Student: A tryptophan stands out at this site, on a helix rich in acidic residues. It belongs to a Lactobacillus HicB family antitoxin, from a type II toxin-antitoxin system, and the binder is an antibody Fv.

Target sequence: MIGWMVAYIIMKNYPVIAKEYDDDGHYFVVTSPNVQGMVVEGDTLDEAIEEASYDIADWFEVKGKIENAVDPSDWYLEDDEKLAYVPVNLINFYKKYGEAEEQ

Starting Fv: VH: QVQLQESGPGLVKPSETLSLTCTVSGGSDFRVKWSWIRQPPGKGLEWIGYIFNREKTSYNPSLKSRVTISVDTAKNQFSLNLNSVTAADTAVYYCARKIRRFSKDDDLLIYFDVWGQGTPVTVSS VL: DIVMTQSPLSLPVTPGEPASMSCRSSQSLELVPDTTLLDWYLQKPGQSPQLLIYLVSNRASGVSDRFSGSGSGTNFTLKISRVEAEDVGVYYCMQSLRGTYTFGPGTKVDIK

Folding the sequences together gives this model.
């Protein structure tokens, strides 16, 4: 059970705001109210989400803690904004902060 | 700390392929854009392209039909191939690392932070 | 393609005096209101380029507070409050909007 619980903690879905643009070609920008200063762009939504996953993982590693996703149901989205979820890989976080717990 | 070192031939004949290698020492980081920049004699810097996450590339539109950037993870190296060179490709070639990270003060650090020393390449008969 | 221009291309300076140079882009470098993708690099004689300023106005670690960057949209300025002999070199602005990068032609700073 313990080993399986650690495996389940590796990934965390994190809410973000995706905004679609077409003013200089077609692209997406991803931001999050929970990750101050994150702004990521990609030619497709999937690319922007992938780039955001690295930023959010870095954010947790720099802060030294994994924050729970804030419930996005209270977010006000503009007409060109959409809620999206970023699967964040936490393996590097646990390598950095879980090293003292190794058996 | 990361250090970058360019290597390859200093002289290439016209119409041939220019091949350069950048050796990375002091660590590896999957979240960086491993980049090539060149500088013709007496002229400014020209971005050639980058490779990110071992496979995603972006190239200068003026060069992209002739450029390939690749990674050899086992050797901690990334490489530039520029096909069909002419005298206009004579330059000093730099490899560089472009980072994207948060600071502890929530600043987004996004810039070229480490450069190689540069390697001169002459295209001549 | 985003075109980058710099002015002046050559800037003779006297040590102890201020210096100013500009960079202009053919389109806005603003990704979102608080993020504009414009950097400044210095190439000293015989050296590789080094970062001075990122995201318009942030000094890189170890860069003297004599350097400051400003601007928005398509117009950007780099200032040196008091020029020193070690400031000689070529100053390049660079845009990194949308995954392809463009350097400006450079401003060469030299002691007159």
């Amino acid at each position: 059970m313990i080993g399986w619980m650690v495996a389940y903690i590796i990934m965390k879905n994190y809410p973000v705001i995706a905004k679609e643009y077409d003013d200089d070609g077609h692209y997406f920008v991803v931001t999050s109210p929970n990750v101050q200063g994150m702004v990521v762009e990609g030619d497709t939504l999937d690319e922007a989400i992938e780039e955001a996953s690295y930023d959010i993982a870095d954010w947790f590693e720099v802060k030294g803690k994994i924050e729970n996703a804030v419930d996005p149901s209270d977010w006000y989205l503009e007409d060109d904004e959409k809620l999206a979820y970023v699967p964040v890989n936490l393996i590097n976080f646990y390598k950095k902060y879980g090293e003292a717990e190794e058996q | 700390q990361v250090q970058l070192q360019e290597s390859g031939p200093g002289l290439v004949k016209p119409s041939e392929t220019l091949s350069l290698t950048c050796t990375v020492s002091g660590g590896s980081d999957f979240r960086v854009k491993w980049s090539w920049i060149r500088q013709p004699p007496g002229k400014g810097l020209e971005w050639i392209g980058y490779i990110f996450n071992r496979e995603k590339t972006s190239y200068n539109p003026s060069l992209k039909s002739r450029v390939t950037i690749s990674v050899d993870t086992a050797k901690n190296q990334f490489s530039l191939n520029l096909n069909s060179v002419t005298a206009a490709d004579t330059a000093v070639y730099y490899c560089a690392r472009k980072i994207r990270r948060f600071s502890k003060d929530d600043d987004l650090l996004i810039y070229f932070d480490v450069w190689g020393q540069g390697t001169p390449v002459t295209v001549s008969s | 393609d985003i075109v980058m221009t710099q002015s002046p291309l050559s800037l003779p300076v006297t040590p102890g005096e201020p210096a100013s140079m500009s960079c202009r882009s053919s389109q806005s470098l603003e990704l979102v209101p608080d993020t504009t993708l414009l950097d400044w690099y210095l190439q000293k004689p015989g050296q590789s380029p080094q970062l001075l300023i990122y995201l318009v106005s942030n000094r890189a670690s170890g860069v003297s507070d004599r350097f400051s960057g400003s601007g928005s949209g398509t117009n950007f300025t780099l200032k040196i409050s008091r020029v020193e002999a070690e400031d000689v070199g070529v100053y390049y602005c660079m845009q990194s909007l949308r995954g392809t990068y463009t350097f400006g032609p450079g401003t060469k700073v030299d002691i007159k």

How do they meet?

Tutor: That tryptophan is W59. The heavy chain (HC) faces its helix and an adjoining loop, while the light chain (LC) reaches V39, the strand residues Y27 and E41, and D24. Antibody residues carry HC or LC, unlabelled residues are the target's, and numbering runs sequentially along each chain. All structures and binding changes here are computed predictions, unconfirmed by measurement. Each mutant is built on and compared with the incumbent, the best design so far.

Student: What does LC G99R do in CDR-L3?

Tutor: It gives a poorer predicted binder. The glycine only grazes E41, whereas arginine forms salt bridges with D43 and E47. However, LC L31 stops packing on E41, and LC R98 loses its backbone hydrogen bond there. The new charge pairs may not repay that disturbance.

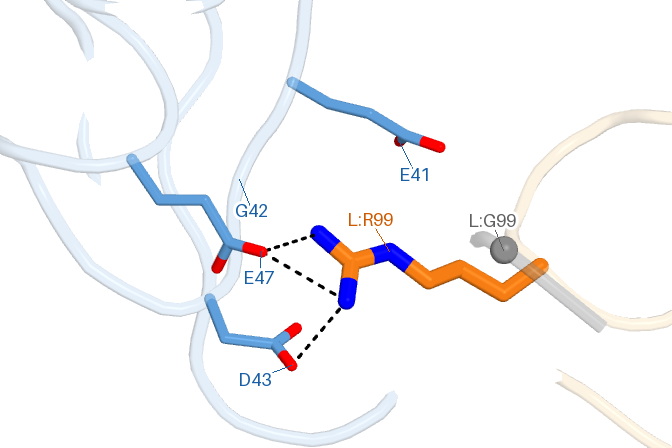
LC G99R near E41, D43 and E47, with the old side chain gray, the new one orange and target residues blue. Dashes in these pictures mark polar contacts in a single prediction; a bond that most other predictions lack is treated as absent in the text.

Student: How about HC F52M in CDR-H2 with HC R100F in CDR-H3?

Tutor: This mutant underperforms in silico. Methionine keeps the packing on E51 but loses Y54. Phenylalanine cannot reproduce the arginine's salt bridge with D55 or its hydrogen bond to the V39 backbone, and merely brushes the helix. Either loss could be responsible.

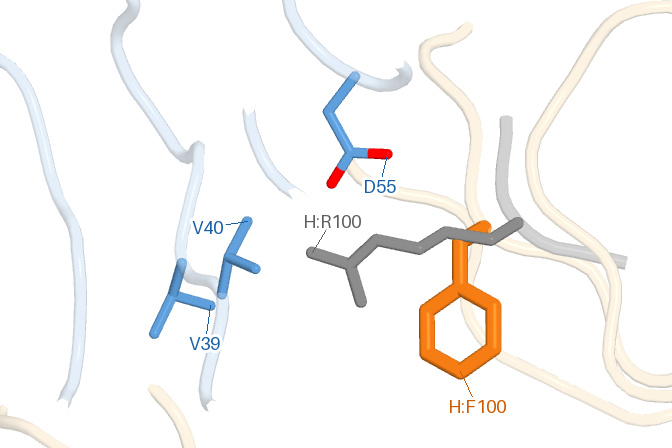
HC R100F with target residues V39, V40 and D55.

Student: And HC F52W together with LC Q27N in CDR-L1?

Tutor: The pair is predicted to bind more tightly and becomes the incumbent. Tryptophan retains the packing on E51 and Y54 and extends it to E50, while neighbouring HC N53 gains a hydrogen bond to E50. The shorter LC N27 gives up a hydrogen bond to D24, though LC R98 gains a salt bridge with E41. Broader aromatic coverage of the helix is a plausible explanation, but neither mutation is tested alone.

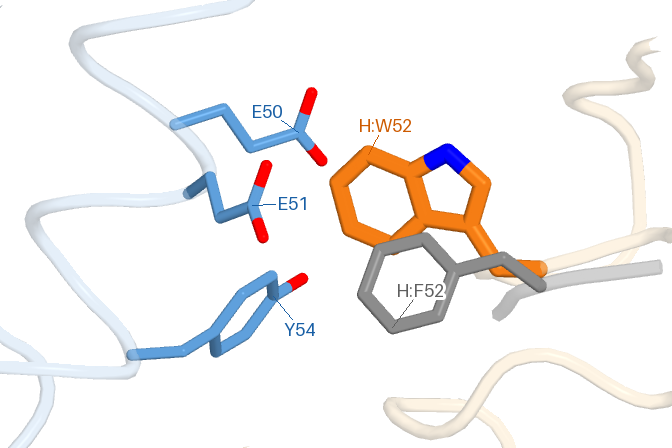
HC F52W beside E50, E51 and Y54.

Student: What happens with HC R100A and LC R98I?

Tutor: By the model, this mutant is far less likely to bind, and it has no reliable placement on the target. In the incumbent, HC R100 pairs with E51 and D55, while LC R98 pairs with D24 and E41 and hydrogen-bonds to Y27. Alanine and isoleucine offer neither charge nor side-chain hydrogen bonds, which probably leaves these acidic patches unmatched.

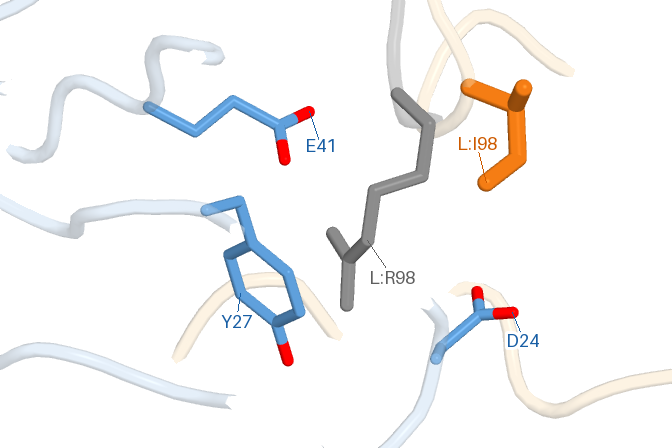
LC R98I, laid onto the earlier design's pose, with D24, Y27 and E41.

Student: What about HC R100G with HC R101Y?

Tutor: They are predicted to destabilize the complex greatly, and no trustworthy binding arrangement emerges. The original arginines form salt bridges along the helix, HC R100 with E51 and D55, and HC R101 with D58. Removing both charges could explain it, and glycine may also loosen CDR-H3.

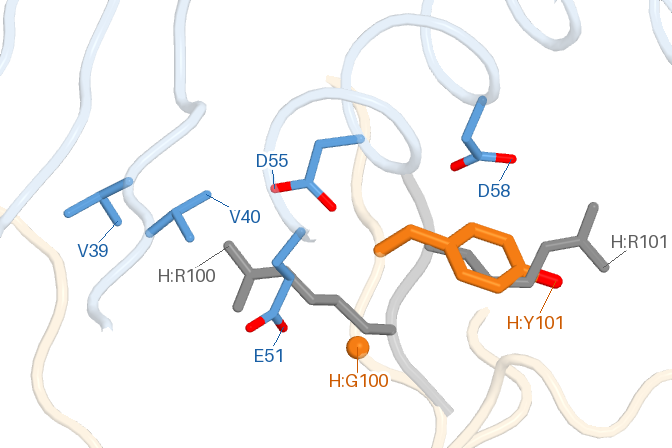
HC R100G and HC R101Y, laid onto the earlier design's pose, with V39, E51, D55 and D58.

Student: How does LC R98K fare?

Tutor: It is a much poorer predicted binder. Lysine still pairs with D24, packs on Y27 and keeps the backbone hydrogen bond to E41, but the salt bridge with E41 and the hydrogen bond to Y27 disappear. Arginine's broad, flat guanidinium group can engage several partners at once, so positive charge alone seems insufficient here.

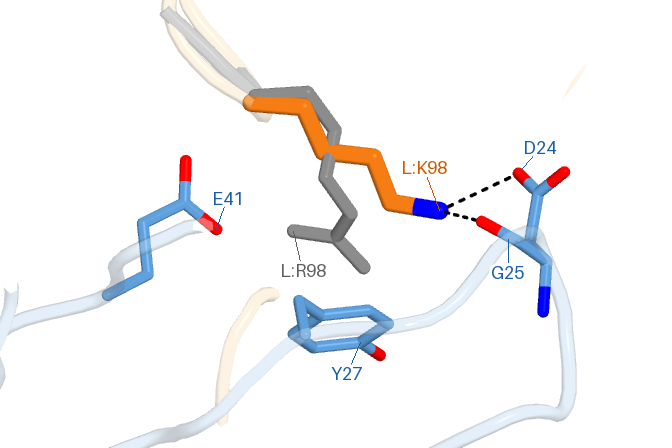
LC R98K among D24, Y27 and E41.

Student: And HC R31N in CDR-H1?

Tutor: It outperforms the incumbent in silico and takes its place, with HC F52W and LC Q27N retained. The arginine packs on Y54 without a steady salt bridge. Asparagine preserves that packing and adds a hydrogen bond to E51. Even beside an acidic helix, a short, well-placed amide may serve better than a long, flexible cation.

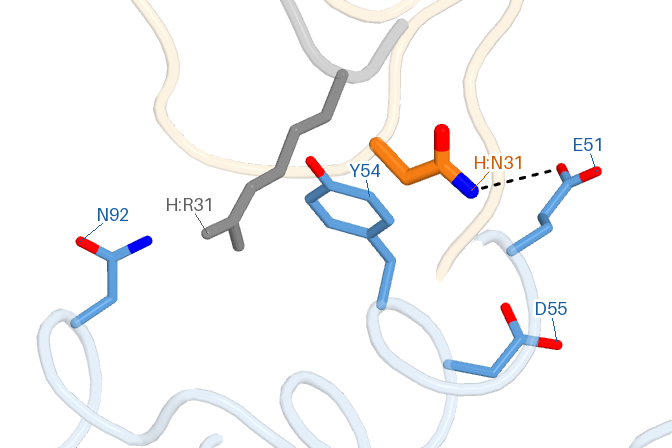
HC R31N with E51, Y54, D55 and N92.

Student: What does LC L31S do in CDR-L1?

Tutor: It is predicted to bind far more weakly. Leucine rests against V39 and E41, and serine trades that packing for a hydrogen bond to E41. Other contacts also slip: LC T35 with V39, HC F102 with G37, and HC K104 with V62. The leucine's nonpolar bulk probably helps seat the whole interface.

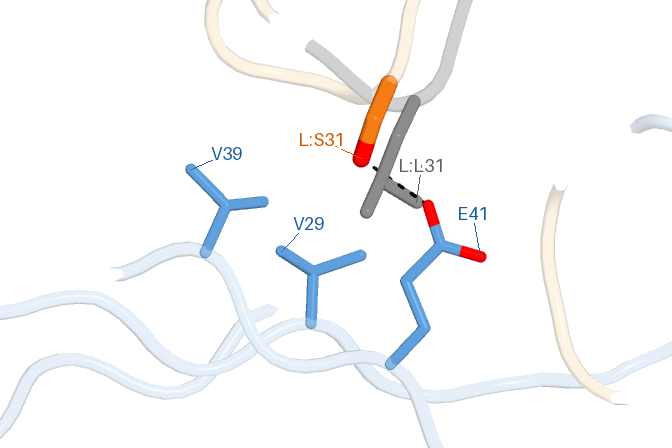
LC L31S next to V29, V39 and E41.

Student: Suppose we combine HC D106S in CDR-H3 with LC T35I in CDR-L1?

Tutor: Predicted binding is about the same, so the incumbent stays. Serine still packs on W59 and replaces the salt bridge to K63 with a hydrogen bond. Isoleucine loses the threonine's contact with V39. Neither original interaction looks essential, although opposing effects could be cancelling.

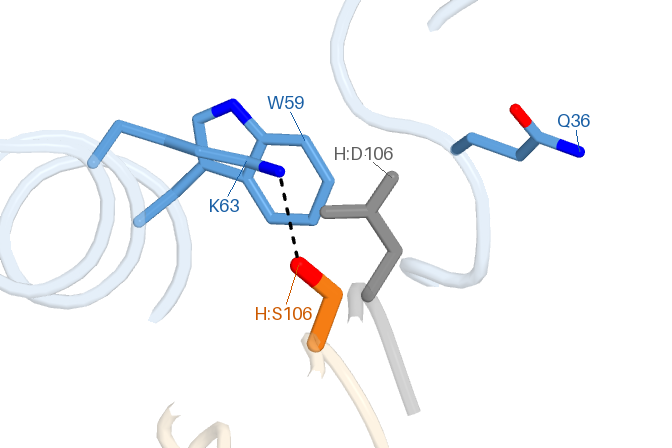
HC D106S with Q36, W59 and K63.

Student: What about HC F102L in CDR-H3 with LC L37M?

Tutor: That mutant underperforms by a wide margin in silico. Phenylalanine lies between loop and helix, touching V35, G37, M38, D55 and W59, while its backbone hydrogen-bonds to D58. Leucine keeps only G37, M38 and W59. LC L37 scarcely reaches E41, and methionine finds no lasting contact. I suspect the smaller HC side chain underfills its space, but the paired mutations leave that unproven.

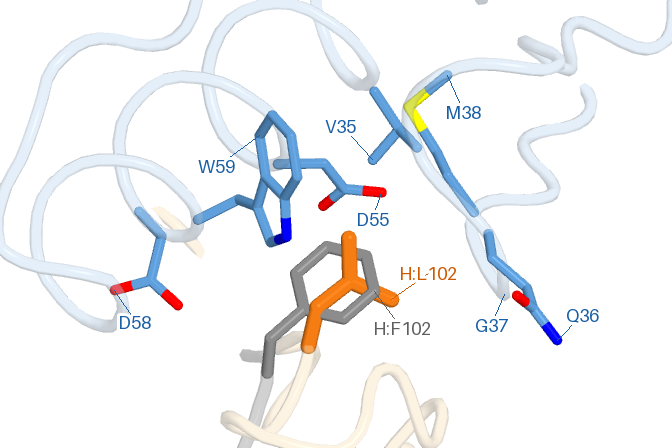
HC F102L among V35, G37, M38, D55, D58 and W59.

Student: And HC R101V?

Tutor: By the model, it is less likely to bind. In this incumbent the arginine only skims D58, and valine actually packs on it. Elsewhere, HC D106 loses its packing on W59 and LC R98 its salt bridge with D24. The local contacts do not explain the decline, though the arginine may contribute longer-range attraction or support the loop's shape.

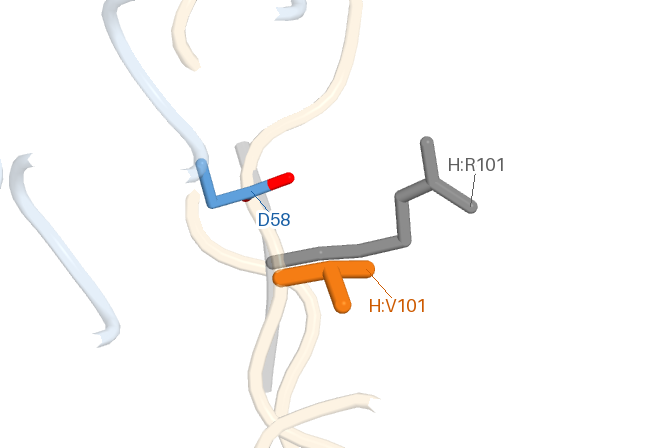
HC R101V beside D58.

Student: How does LC L97K compare, in CDR-L3?

Tutor: It performs about equally in silico and is not kept. Leucine hardly touches E41, and lysine makes only glancing contact with D23, Y27 and E41. Next door, LC R98 gains a salt bridge with D43 but loses its hydrogen bonds with Y27 and E41. The added charge seems to find no firm partner.

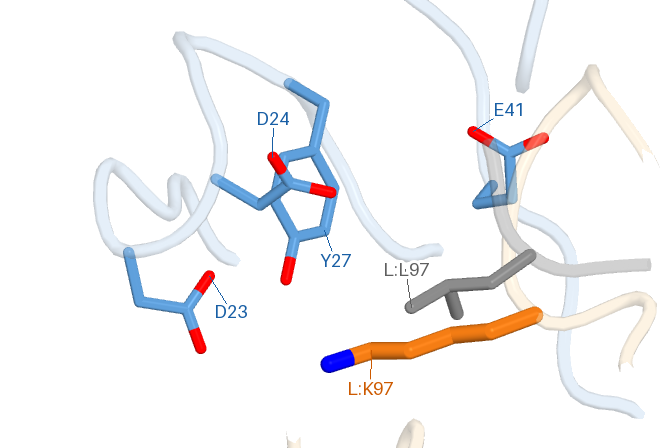
LC L97K with D23, D24, Y27 and E41.

Student: What about HC L108I in CDR-H3?

Tutor: The model sees no real change in binding, and the incumbent remains. Both isomers just graze G37, with isoleucine also brushing D55. Shifting a branch on such a lightly engaged side chain probably matters little.

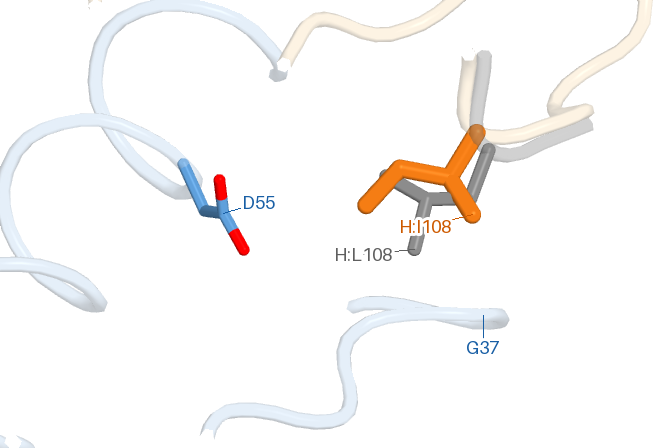
HC L108I near G37 and D55.

Student: And HC R100M?

Tutor: This is predicted to destabilize the complex severely, leaving no dependable bound structure. Methionine is long and flexible, but cannot replace the salt bridges with E51 and D55 or the side-chain hydrogen bond to the V39 backbone. Here the position is tested alone. Together with the phenylalanine, alanine and glycine mutants, it suggests that the arginine's charged, hydrogen-bonding tip is what counts.

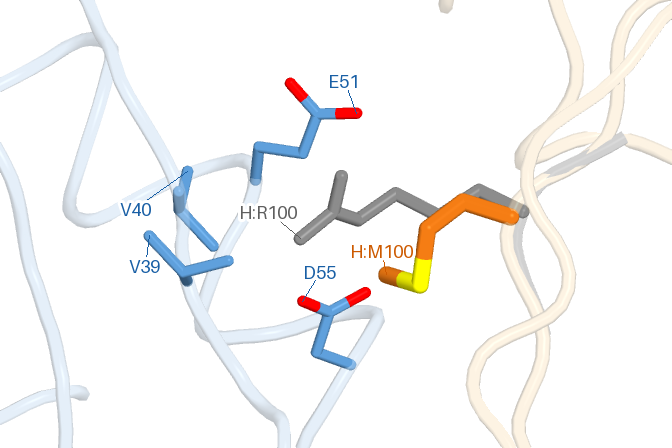
HC R100M, laid onto the earlier design's pose, with V39, E51 and D55.

Student: What comes of HC D29S in CDR-H1 plus HC R101W?

Tutor: A far poorer predicted binder results. The aspartate's faint contact with N92 vanishes, and tryptophan, like arginine, only skims D58. Such small changes do not account for the drop. As with HC R101V, LC R98 loses its salt bridge with D24, hinting at an indirect effect, but HC D29S may also contribute.

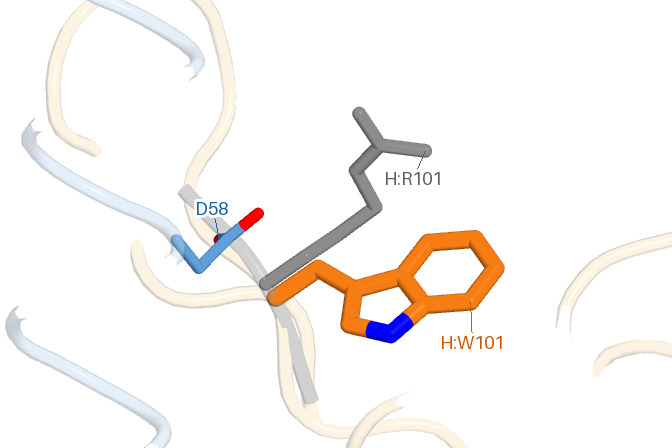
HC R101W next to D58.

Student: How about LC L97P?

Tutor: The model predicts weaker binding. Proline, like leucine, is barely in reach of E41, and LC G99 even gains a backbone hydrogen bond there, so contacts offer no explanation. Since lysine is tolerated at this position, proline's backbone constraint beside LC R98 may be the cause.

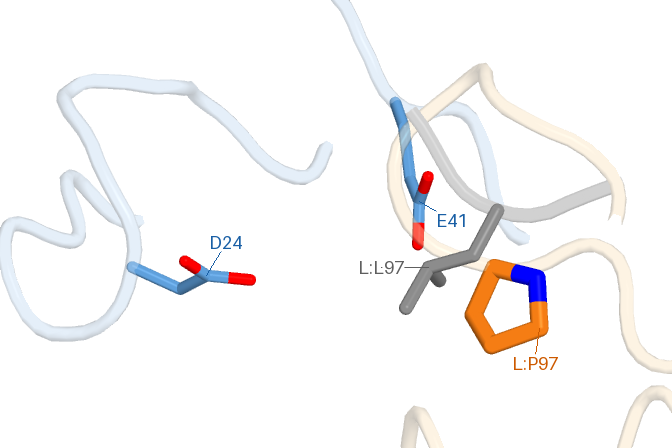
LC L97P with D24 and E41.

Student: And HC K104Y in CDR-H3?

Tutor: Predicted binding is essentially unchanged. Tyrosine keeps the lysine's packing on V62 and adds packing and a backbone hydrogen bond with K63. Meanwhile HC D106 exchanges its packing on W59 for a hydrogen bond. This end of the helix appears to accept different side chains, and the incumbent stays.

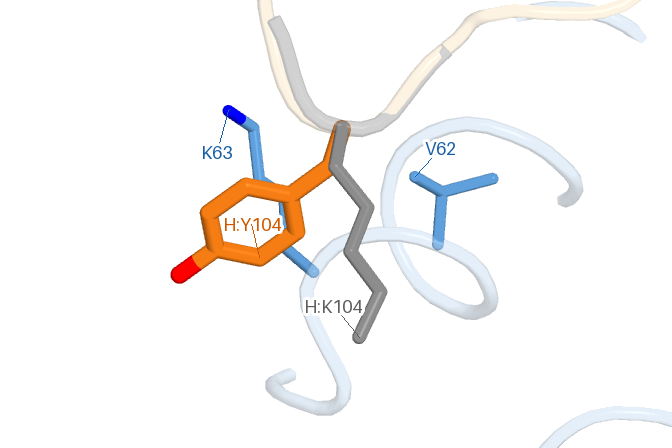
HC K104Y against V62 and K63.

Student: Which design is best overall?

Tutor: The one carrying HC R31N, HC F52W and LC Q27N. It is predicted to bind far more tightly than the starting Fv, and its interface is modelled with confidence.

Final Fv: VH: QVQLQESGPGLVKPSETLSLTCTVSGGSDFNVKWSWIRQPPGKGLEWIGYIWNREKTSYNPSLKSRVTISVDTAKNQFSLNLNSVTAADTAVYYCARKIRRFSKDDDLLIYFDVWGQGTPVTVSS VL: DIVMTQSPLSLPVTPGEPASMSCRSSNSLELVPDTTLLDWYLQKPGQSPQLLIYLVSNRASGVSDRFSGSGSGTNFTLKISRVEAEDVGVYYCMQSLRGTYTFGPGTKVDIK

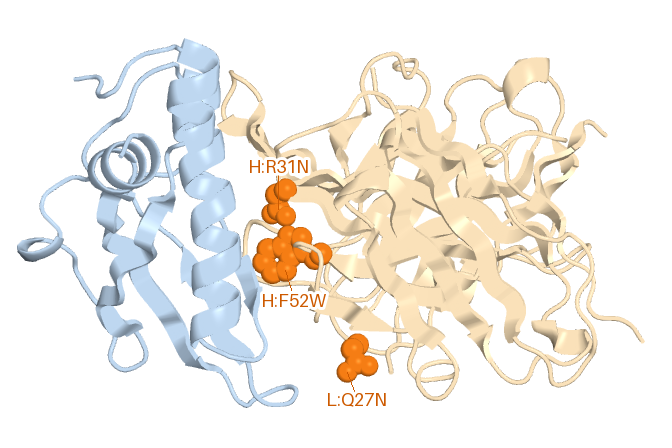
The whole final complex, with the target pale blue, the binder pale orange and side chains that differ from the start as orange spheres.

Student: So what does this target want from a binder?

Tutor: The predictions favor arginine at HC 100, linking E51, D55 and the V39 backbone, and at LC 98, spanning D24, Y27 and E41. They also favor a leucine-like side chain at LC 31 against V39 and E41, and a short amide at HC 31 by E51 and Y54. With less certainty, because the evidence comes from paired mutations, they favor tryptophan at HC 52 across E50, E51 and Y54, and phenylalanine at HC 102 between M38 and W59. HC 104 and HC 108, and probably HC 106 and LC 35, allow some variation.

The predictions argue against replacing HC R100 or HC R101 with uncharged residues, swapping LC R98 even for lysine, putting a small polar residue at LC 31, or placing proline at LC 97. Nor do they reward extra positive charge at LC 97 or LC 99. On this acidic surface, they favor charge that fits its partners without disturbing neighbouring contacts.